# Side-chain swaps in a minibinder against an ArsR/SmtB regulator

The target was a metalloregulator of the ArsR/SmtB transcription factor family from Mycolicibacter, and the binder had 67 residues.

Target sequence: MSRDEAERIAKLFKALADPTRVQLLGLLRGRPGGECGYDMTGPLGISQPSVSYHVKVLHEAGLVTRERRGSWVFYRICEERLAEIRRVAGLTSPGTTT

Starting binder: MSLKEIFKWYVGEMRKLEEENAASFERVRESGEPITEEVFGRVFKAHMGKVDVLDERLLDKLLKLPQ

This is the structural model for those sequences.
């Protein structure tokens, strides 16, 4: 594996290693139209600043996108990035628990 | 070792470090020492040092994967 590929995959693994971030991705997959950060605090059992931090980590890894809708910011899973990762690294599929 | 196995390994190791960090704070609380900013910084700095080592091991395992 090239160093560039290894570093890219390592960043992804670090982004996915936190159980809260994995739960956040699961929540967003259940809401394909997007979810605002405030509405994720209850289901995840964490504060708004914590949600913001976790989403930032996922966004920097390319796993979520940020979209403004009026005065609210919504986050969505980047399906294209997930498909690319599945193709390159074989990391996850809907039928694989990781 | 596959990418999937490396990921499961990394998540497992990080979980262990988080449990150790929580136990370290509990040991301080049981000693009667107040959790000041200095105490928090000491315990957390040790935790982050272990995280850095784990992250280096992750990169090493990924670099050793076949094409």
């Amino acid at each position: 594996m090239s160093r560039d590929e290894a570093e890219r995959i390592a960043k992804l693994f670090k982004a996915l290693a936190d159980p809260t971030r994995v739960q956040l991705l699961g929540l967003l997959r259940g809401r394909p139209g997007g979810e605002c950060g405030y509405d994720m605090t209850g289901p995840l059992g964490i504060s708004q600043p914590s949600v913001s931090y976790h989403v930032k980590v996922l966004h920097e890894a390319g796993l979520v996108t940020r979209e403004r809708r009026g005065s609210w910011v919504f986050y969505r899973i980047c399906e294209e990035r997930l498909a690319e990762i599945r193709r390159v690294a074989g990391l996850t599929s809907p039928g694989t628990t990781t | 070792m596959s990418l999937k196995e490396i990921f499961k390994w990394y998540v497992g190791e990080m979980r262990k470090l988080e449990e150790e960090n929580a136990a370290s704070f509990e040991r301080v609380r049981e000693s009667g020492e107040p959790i000041t900013e200095e105490v928090f910084g000491r315990v957390f700095k040790a935790h982050m040092g272990k995280v850095d080592v784990l992250d280096e091991r992750l990169l090493d395992k990924l670099l050793k994967l076949p094409q």

The starting site centered on a target helix running through A6, A10, F13, K14 and A17. Binder helix 1 covered target F13 and A17, while helix 2 supplied a row of leucines and a salt bridge to target K14. The binder's tail paired its backbone with target M1.

All structures and binding effects were computed rather than measured. Each variant was made from and compared with the incumbent, the best design so far, and only improvements were carried forward. Residues are the binder's unless assigned to the target.

## K to M at position 4, D to A at 55, Q to T at 67

D55 in helix 2 formed the salt bridge to target K14, Q67 grazed target M1 and S2, and K4 had no stable partner. Under these swaps, predicted affinity moved downward. No reliable binding mode emerged. Alanine cannot pair with lysine's charge, a plausible but unisolated cause.

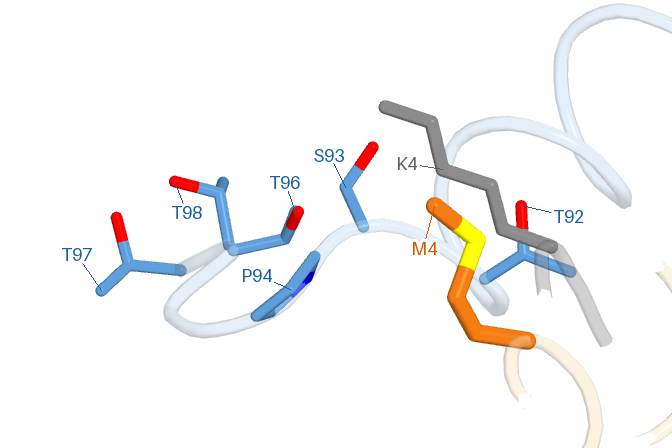
K to M at position 4 near target T92, S93 and P94, with the old side chain gray, the new one orange and target residues blue. The close-ups each come from a single predicted structure, whose polar contacts are dashed; the description keeps to bonds found in a majority of the models.

## F to M at position 44, E to K at 56, L to A at 63

Of these helix 2 residues, only L63 made steady contact, with target R3 and A6. With the swaps, the binder was predicted to hold the target about as firmly. A63 only brushed target M1 and A6, and I6 loosened from target F13, suggesting that neither original contact was essential.

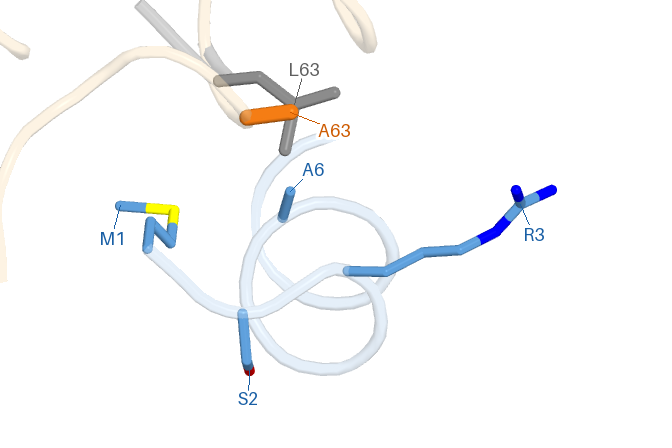
L to A at position 63, with target M1, R3 and A6.

## L to Y at positions 62 and 63

L62 lay against target A6, I9 and A10, and L63 against target R3 and A6. After the swaps, computed affinity was lower. The binder could not be placed with confidence. Tyrosine rings may be too bulky where helices meet closely over alanines.

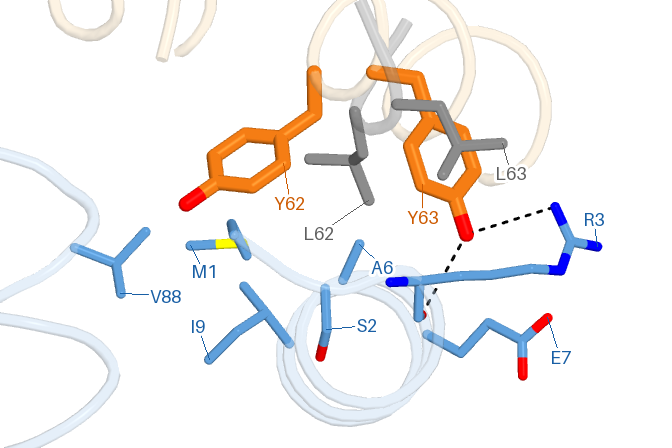
L to Y at positions 62 and 63, with target R3, A6 and I9.

## Y to A at position 10, L to F at 58

Y10 in helix 1 covered target F13, K14 and A17, while L58 in helix 2 met target A10 and F13. Under this pair, modelled affinity fell. The bound arrangement was uncertain. Removing one ring could have left a gap, and adding another could have crowded target F13.

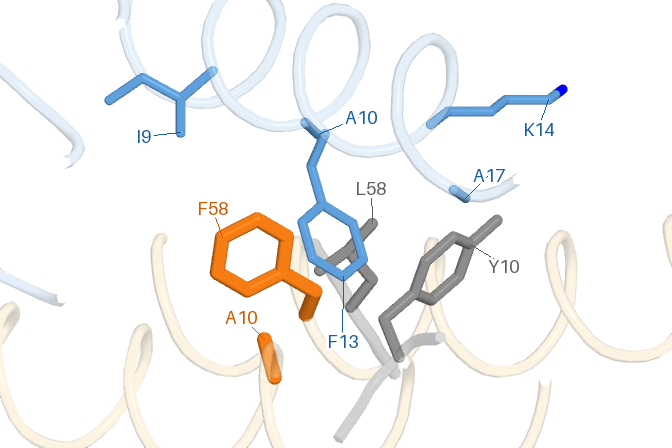
Y to A at position 10 and L to F at 58, with target A10, F13 and K14.

## V to M at position 11, D to W at 55, L to F at 62

V11 touched target A17, D55 paired with target K14, and L62 covered target A6, I9 and A10. With these swaps, the binder was expected to hold the target less firmly. No dependable complex resulted. Every replacement was larger and the salt bridge's acid was gone, so crowding or lost charge pairing could be responsible.

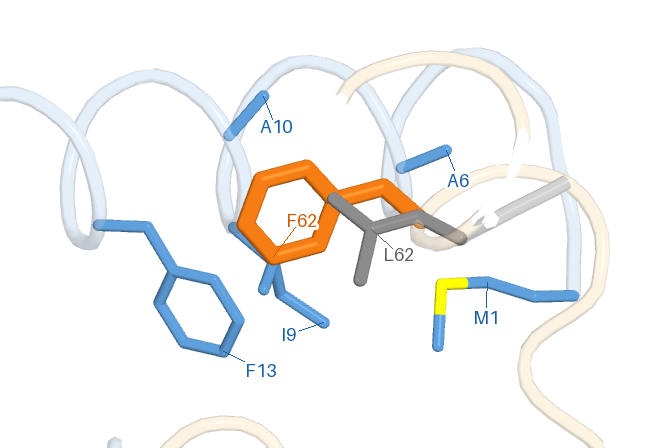
L to F at position 62, overlaid on the incumbent's pose beside target A6, I9 and A10.

## E to I at position 18, L to Y at 65

E18 in helix 1 sat near the like-charged target D18, and L65 met target M1 through packing and a backbone hydrogen bond. After the swaps, predicted affinity was higher, and this variant became the incumbent.

I18 rested against target D18, probably relieving repulsion between the acids. Y65 kept the tail's contacts, L62 also reached target M1, and L3 loosened from target F13. Either swap could have supplied the gain.

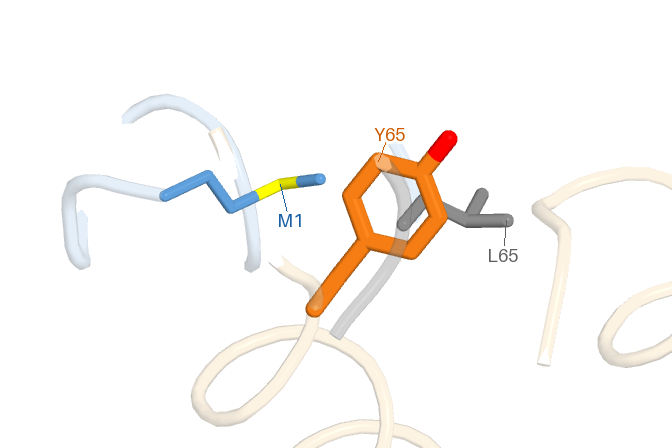
L to Y at position 65, with target M1.

## F to L at position 7, F to T at 40, L to S at 59

F7 leaned on target F13 and L16, F40 skimmed target S50, and L59 met target A6 and E7. Under these swaps, computed affinity moved sharply downward. The binder had no trustworthy placement. All three side chains shrank and two became polar, which likely removed too much hydrophobic surface.

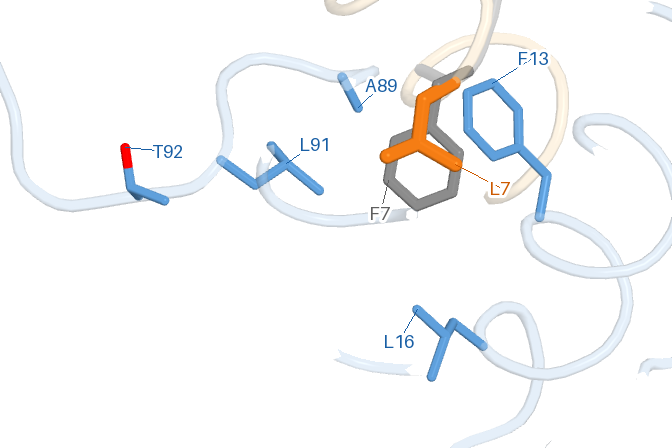
F to L at position 7, with target F13, L16 and L91.

## L to P at position 3, K to I at 4, Y to Q at 65

L3 lightly touched target M1 and F13, K4 lacked a steady partner, and Y65 held target M1. With the swaps, the modelled binder held the target less firmly. I4 reached target L91 and Q65 kept the tail's contacts, but L62 lost target M1. Proline may have altered the start of helix 1, or the tail may have missed its ring.

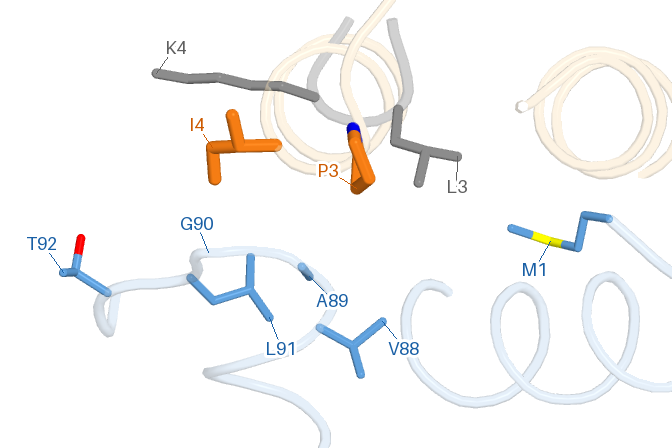
L to P at position 3 and K to I at 4, with target V88, A89 and L91.

## A to R at position 22, F to M at 44, A to V at 46

F44 now rested on target Y53, while neither alanine engaged the target. After these swaps, predicted affinity was much higher, and all three entered the incumbent.

M44 still met target Y53, and R22 and V46 made no lasting contact, so the contacts did not explain the gain. Flexible methionine might fit that ring better, although the same swap had appeared in a neutral variant, where it had no steady partner.

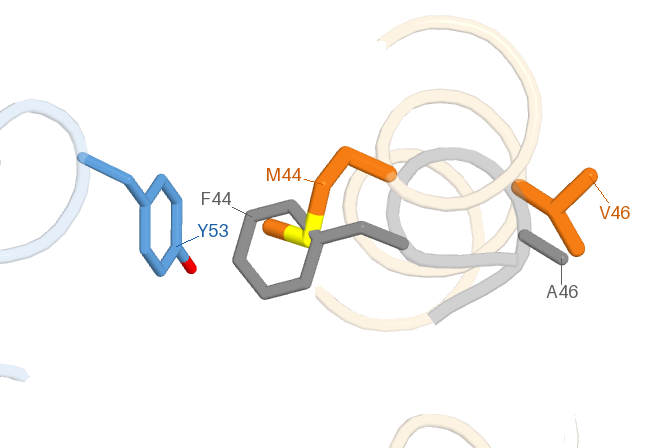
F to M at position 44 and A to V at 46, with target Y53.

## K to E at position 8, G to A at 12, K to A at 64

None of these helical residues consistently touched the target. Under the swaps, expected affinity hardly moved. The replacements also stayed clear, suggesting that these positions tolerated changes in charge and helix propensity.

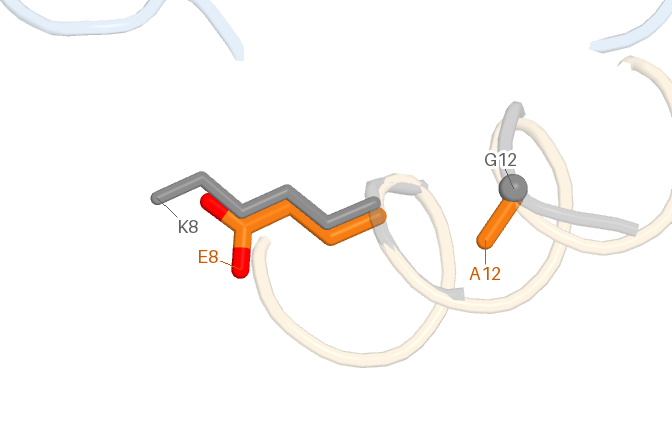
K to E at position 8 and G to A at 12, with no target residue close enough to draw.

## G to P at position 49, V to A at 53

Both residues sat in helix 2 without stable target partners. With the swaps, the binder was computed to hold the target about as firmly. Neither replacement engaged it, although F40 settled against target S50 and Y53. Proline usually strains a helix, but no net cost was apparent.

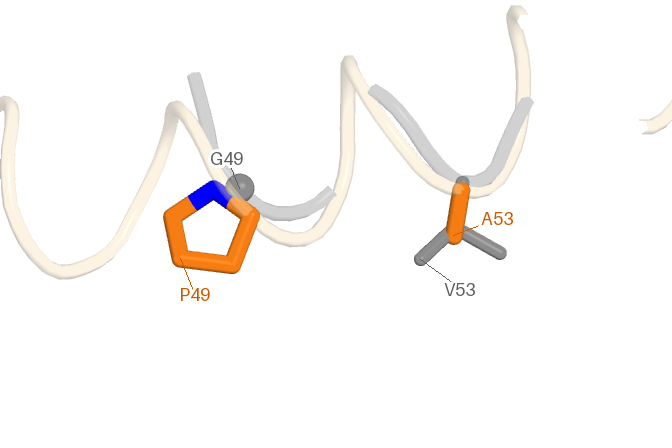
G to P at position 49 and V to A at 53, with no target residue in drawing range.

## I to L at position 6, Y to R at 10, D to N at 55

I6 grazed target F13, Y10 covered target F13, K14 and A17, and D55 paired with that same lysine. After the swaps, modelled affinity was far lower. No convincing pose was found. Adding a positive charge beside target K14 while removing a negative one may have turned attraction into repulsion.

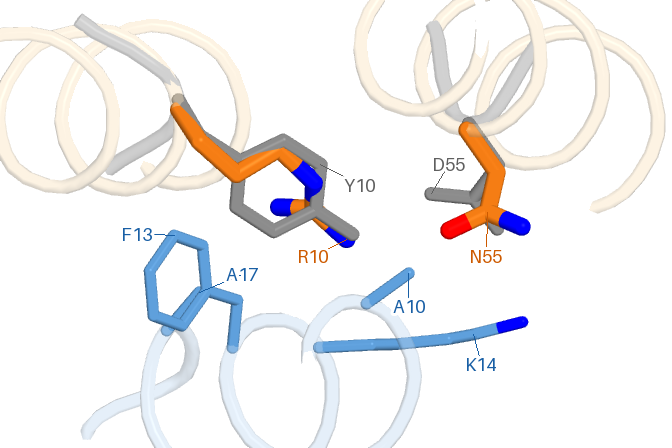
Y to R at position 10 and D to N at 55, overlaid on the incumbent's pose near target F13 and K14.

## R to V at position 15, Y to I at 65, Q to V at 67

Y65 and Q67 both lay against target M1, whereas R15 had no regular contact. Under these swaps, predicted affinity dropped steeply. I65 kept the packing and backbone bond, but V67 disengaged. That modest change did not fully explain the drop; valine's poor helix propensity at position 15 may have contributed.

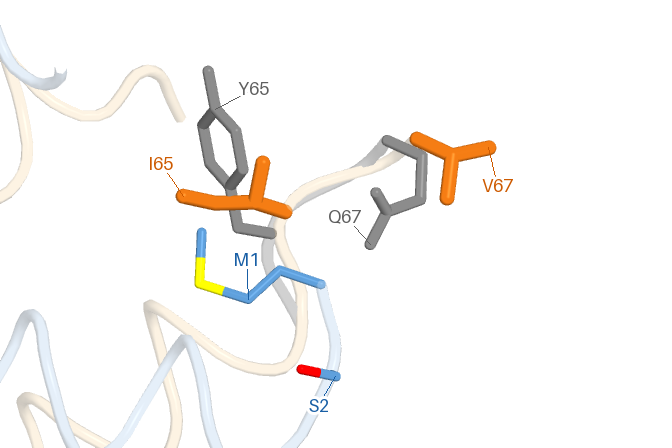
Y to I at position 65 and Q to V at 67, with target M1 and S2.

## F to Y at position 7, M to L at 44, Y to R at 65

F7 touched target F13, L16 and T92, M44 met target Y53, and Y65 held target M1. With the swaps, the binder's predicted hold was less firm. Y7 retained only target F13, L44 left target Y53, and R65 lost the backbone bond and merely brushed target M1. Any of these losses could have mattered.

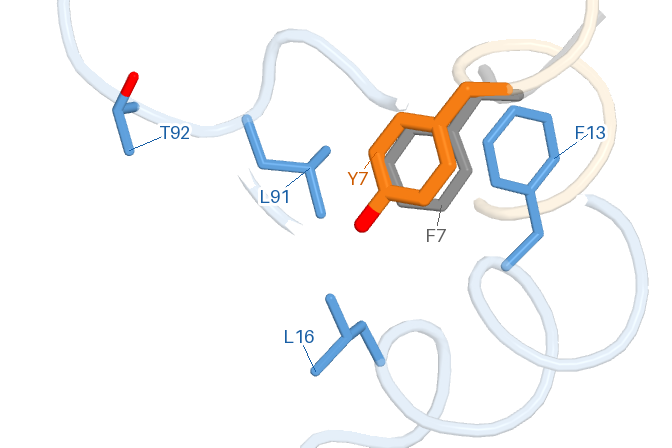
F to Y at position 7, with target F13, L16 and T92.

## Y to L at position 10, M to E at 14, L to K at 62

Y10 spanned target F13, K14 and A17, M14 touched target A17, and L62 met target M1, A6, I9 and A10. After the swaps, computed affinity was much lower. The complex could not be modelled reliably. Burying charges against nonpolar residues was probably costly, perhaps compounded by losing the Y10 ring.

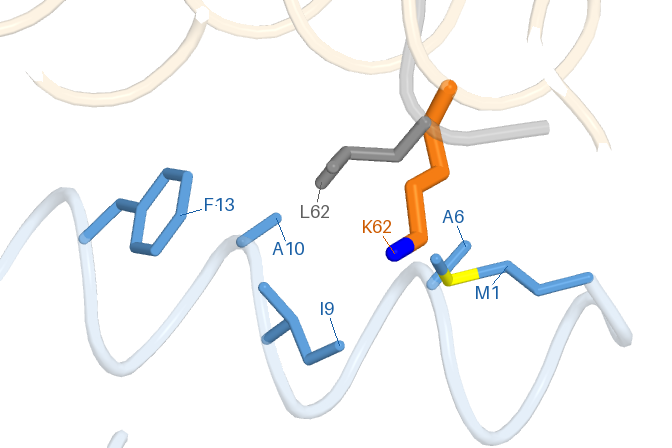
L to K at position 62, overlaid on the incumbent's pose beside target A6, I9 and A10.

## F to Y at position 7, F to W at 40, H to R at 47

F7 contacted target F13, L16 and T92. In helix 2, F40 met target P49 and H47 skimmed target Y53. Under these swaps, predicted affinity moved upward, giving a new incumbent.

W40 spread across target P49, S50 and Y53 and hydrogen-bonded to the serine, which phenylalanine's side chain cannot do. R47 formed a salt bridge with target D18, despite the nearby positive target R21. Y7 lay against target F13 and L91. The helix 2 contacts were the likelier source of the gain, though no swap was tested alone.

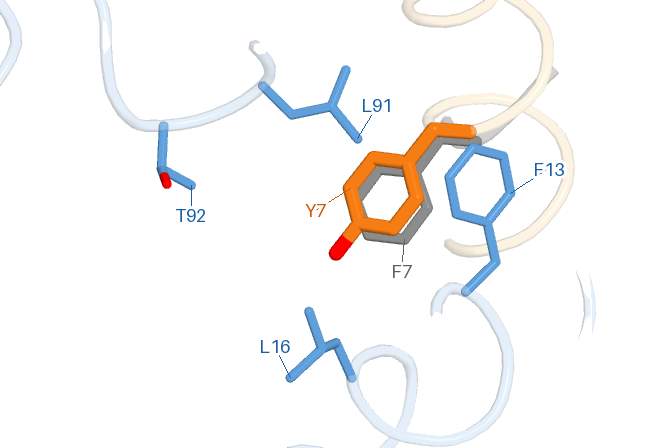
F to Y at position 7, with target F13, L16 and L91.

## Y to W at position 7, Y to R at 65

Y7 touched target F13 and L91, and Y65 secured the tail to target M1. With this pair, the binder was predicted to hold the target far less firmly. W7 additionally reached target L16 and A89, but R65 released target M1, and W40 lost its hydrogen bond to target S50. Both variants carrying R65 lost the tail's backbone bond and fared worse, implicating arginine without clearing W7.

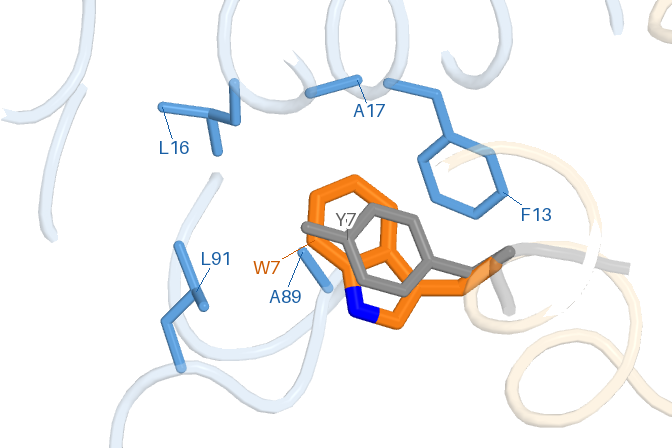
Y to W at position 7, with target F13, L16, A89 and L91.

## The resulting design

The best design was the variant that introduced W40 and R47 alongside Y7. It also inherited I18, Y65, R22, M44 and V46. Its interface was confidently modelled, and its predicted binding was far better than that of the starting binder.

Final binder: MSLKEIYKWYVGEMRKLIEENRASFERVRESGEPITEEVWGRVMKVRMGKVDVLDERLLDKLLKYPQ

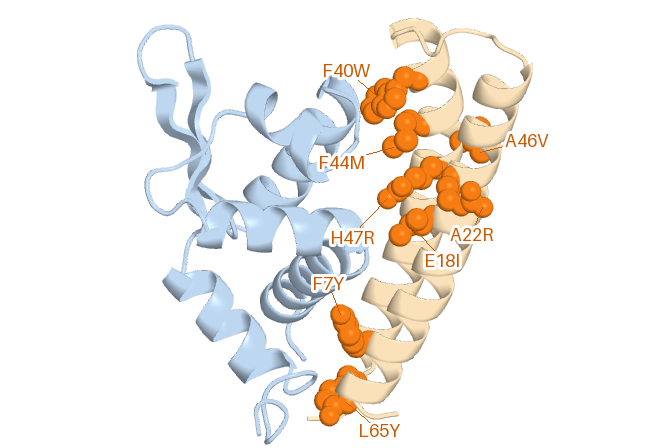
The final complex, with the target pale blue, the binder pale orange and side chains that differ from the start as orange spheres.

## What this target wants from a binder

The predictions favored a nonpolar core over the target helix: phenylalanine or tyrosine at position 7 and tyrosine at 10 against target F13, V11 and M14 against target A17, and leucines at 58, 59 and 62. Around it, they favored aspartate at 55 for target K14, and nonpolar I18 and positive R47 beside target D18. Tryptophan at 40 and methionine at 44 extended the interface to target Y53, while tyrosine at 65 held target M1.

Because swaps came in groups, individual preferences remained inferences. The predictions disfavored variants that removed Y10 or D55, put a ring or charge at 62, shrank several hydrophobic contacts together, or replaced Y65, particularly with arginine, which detached the tail's backbone from the target.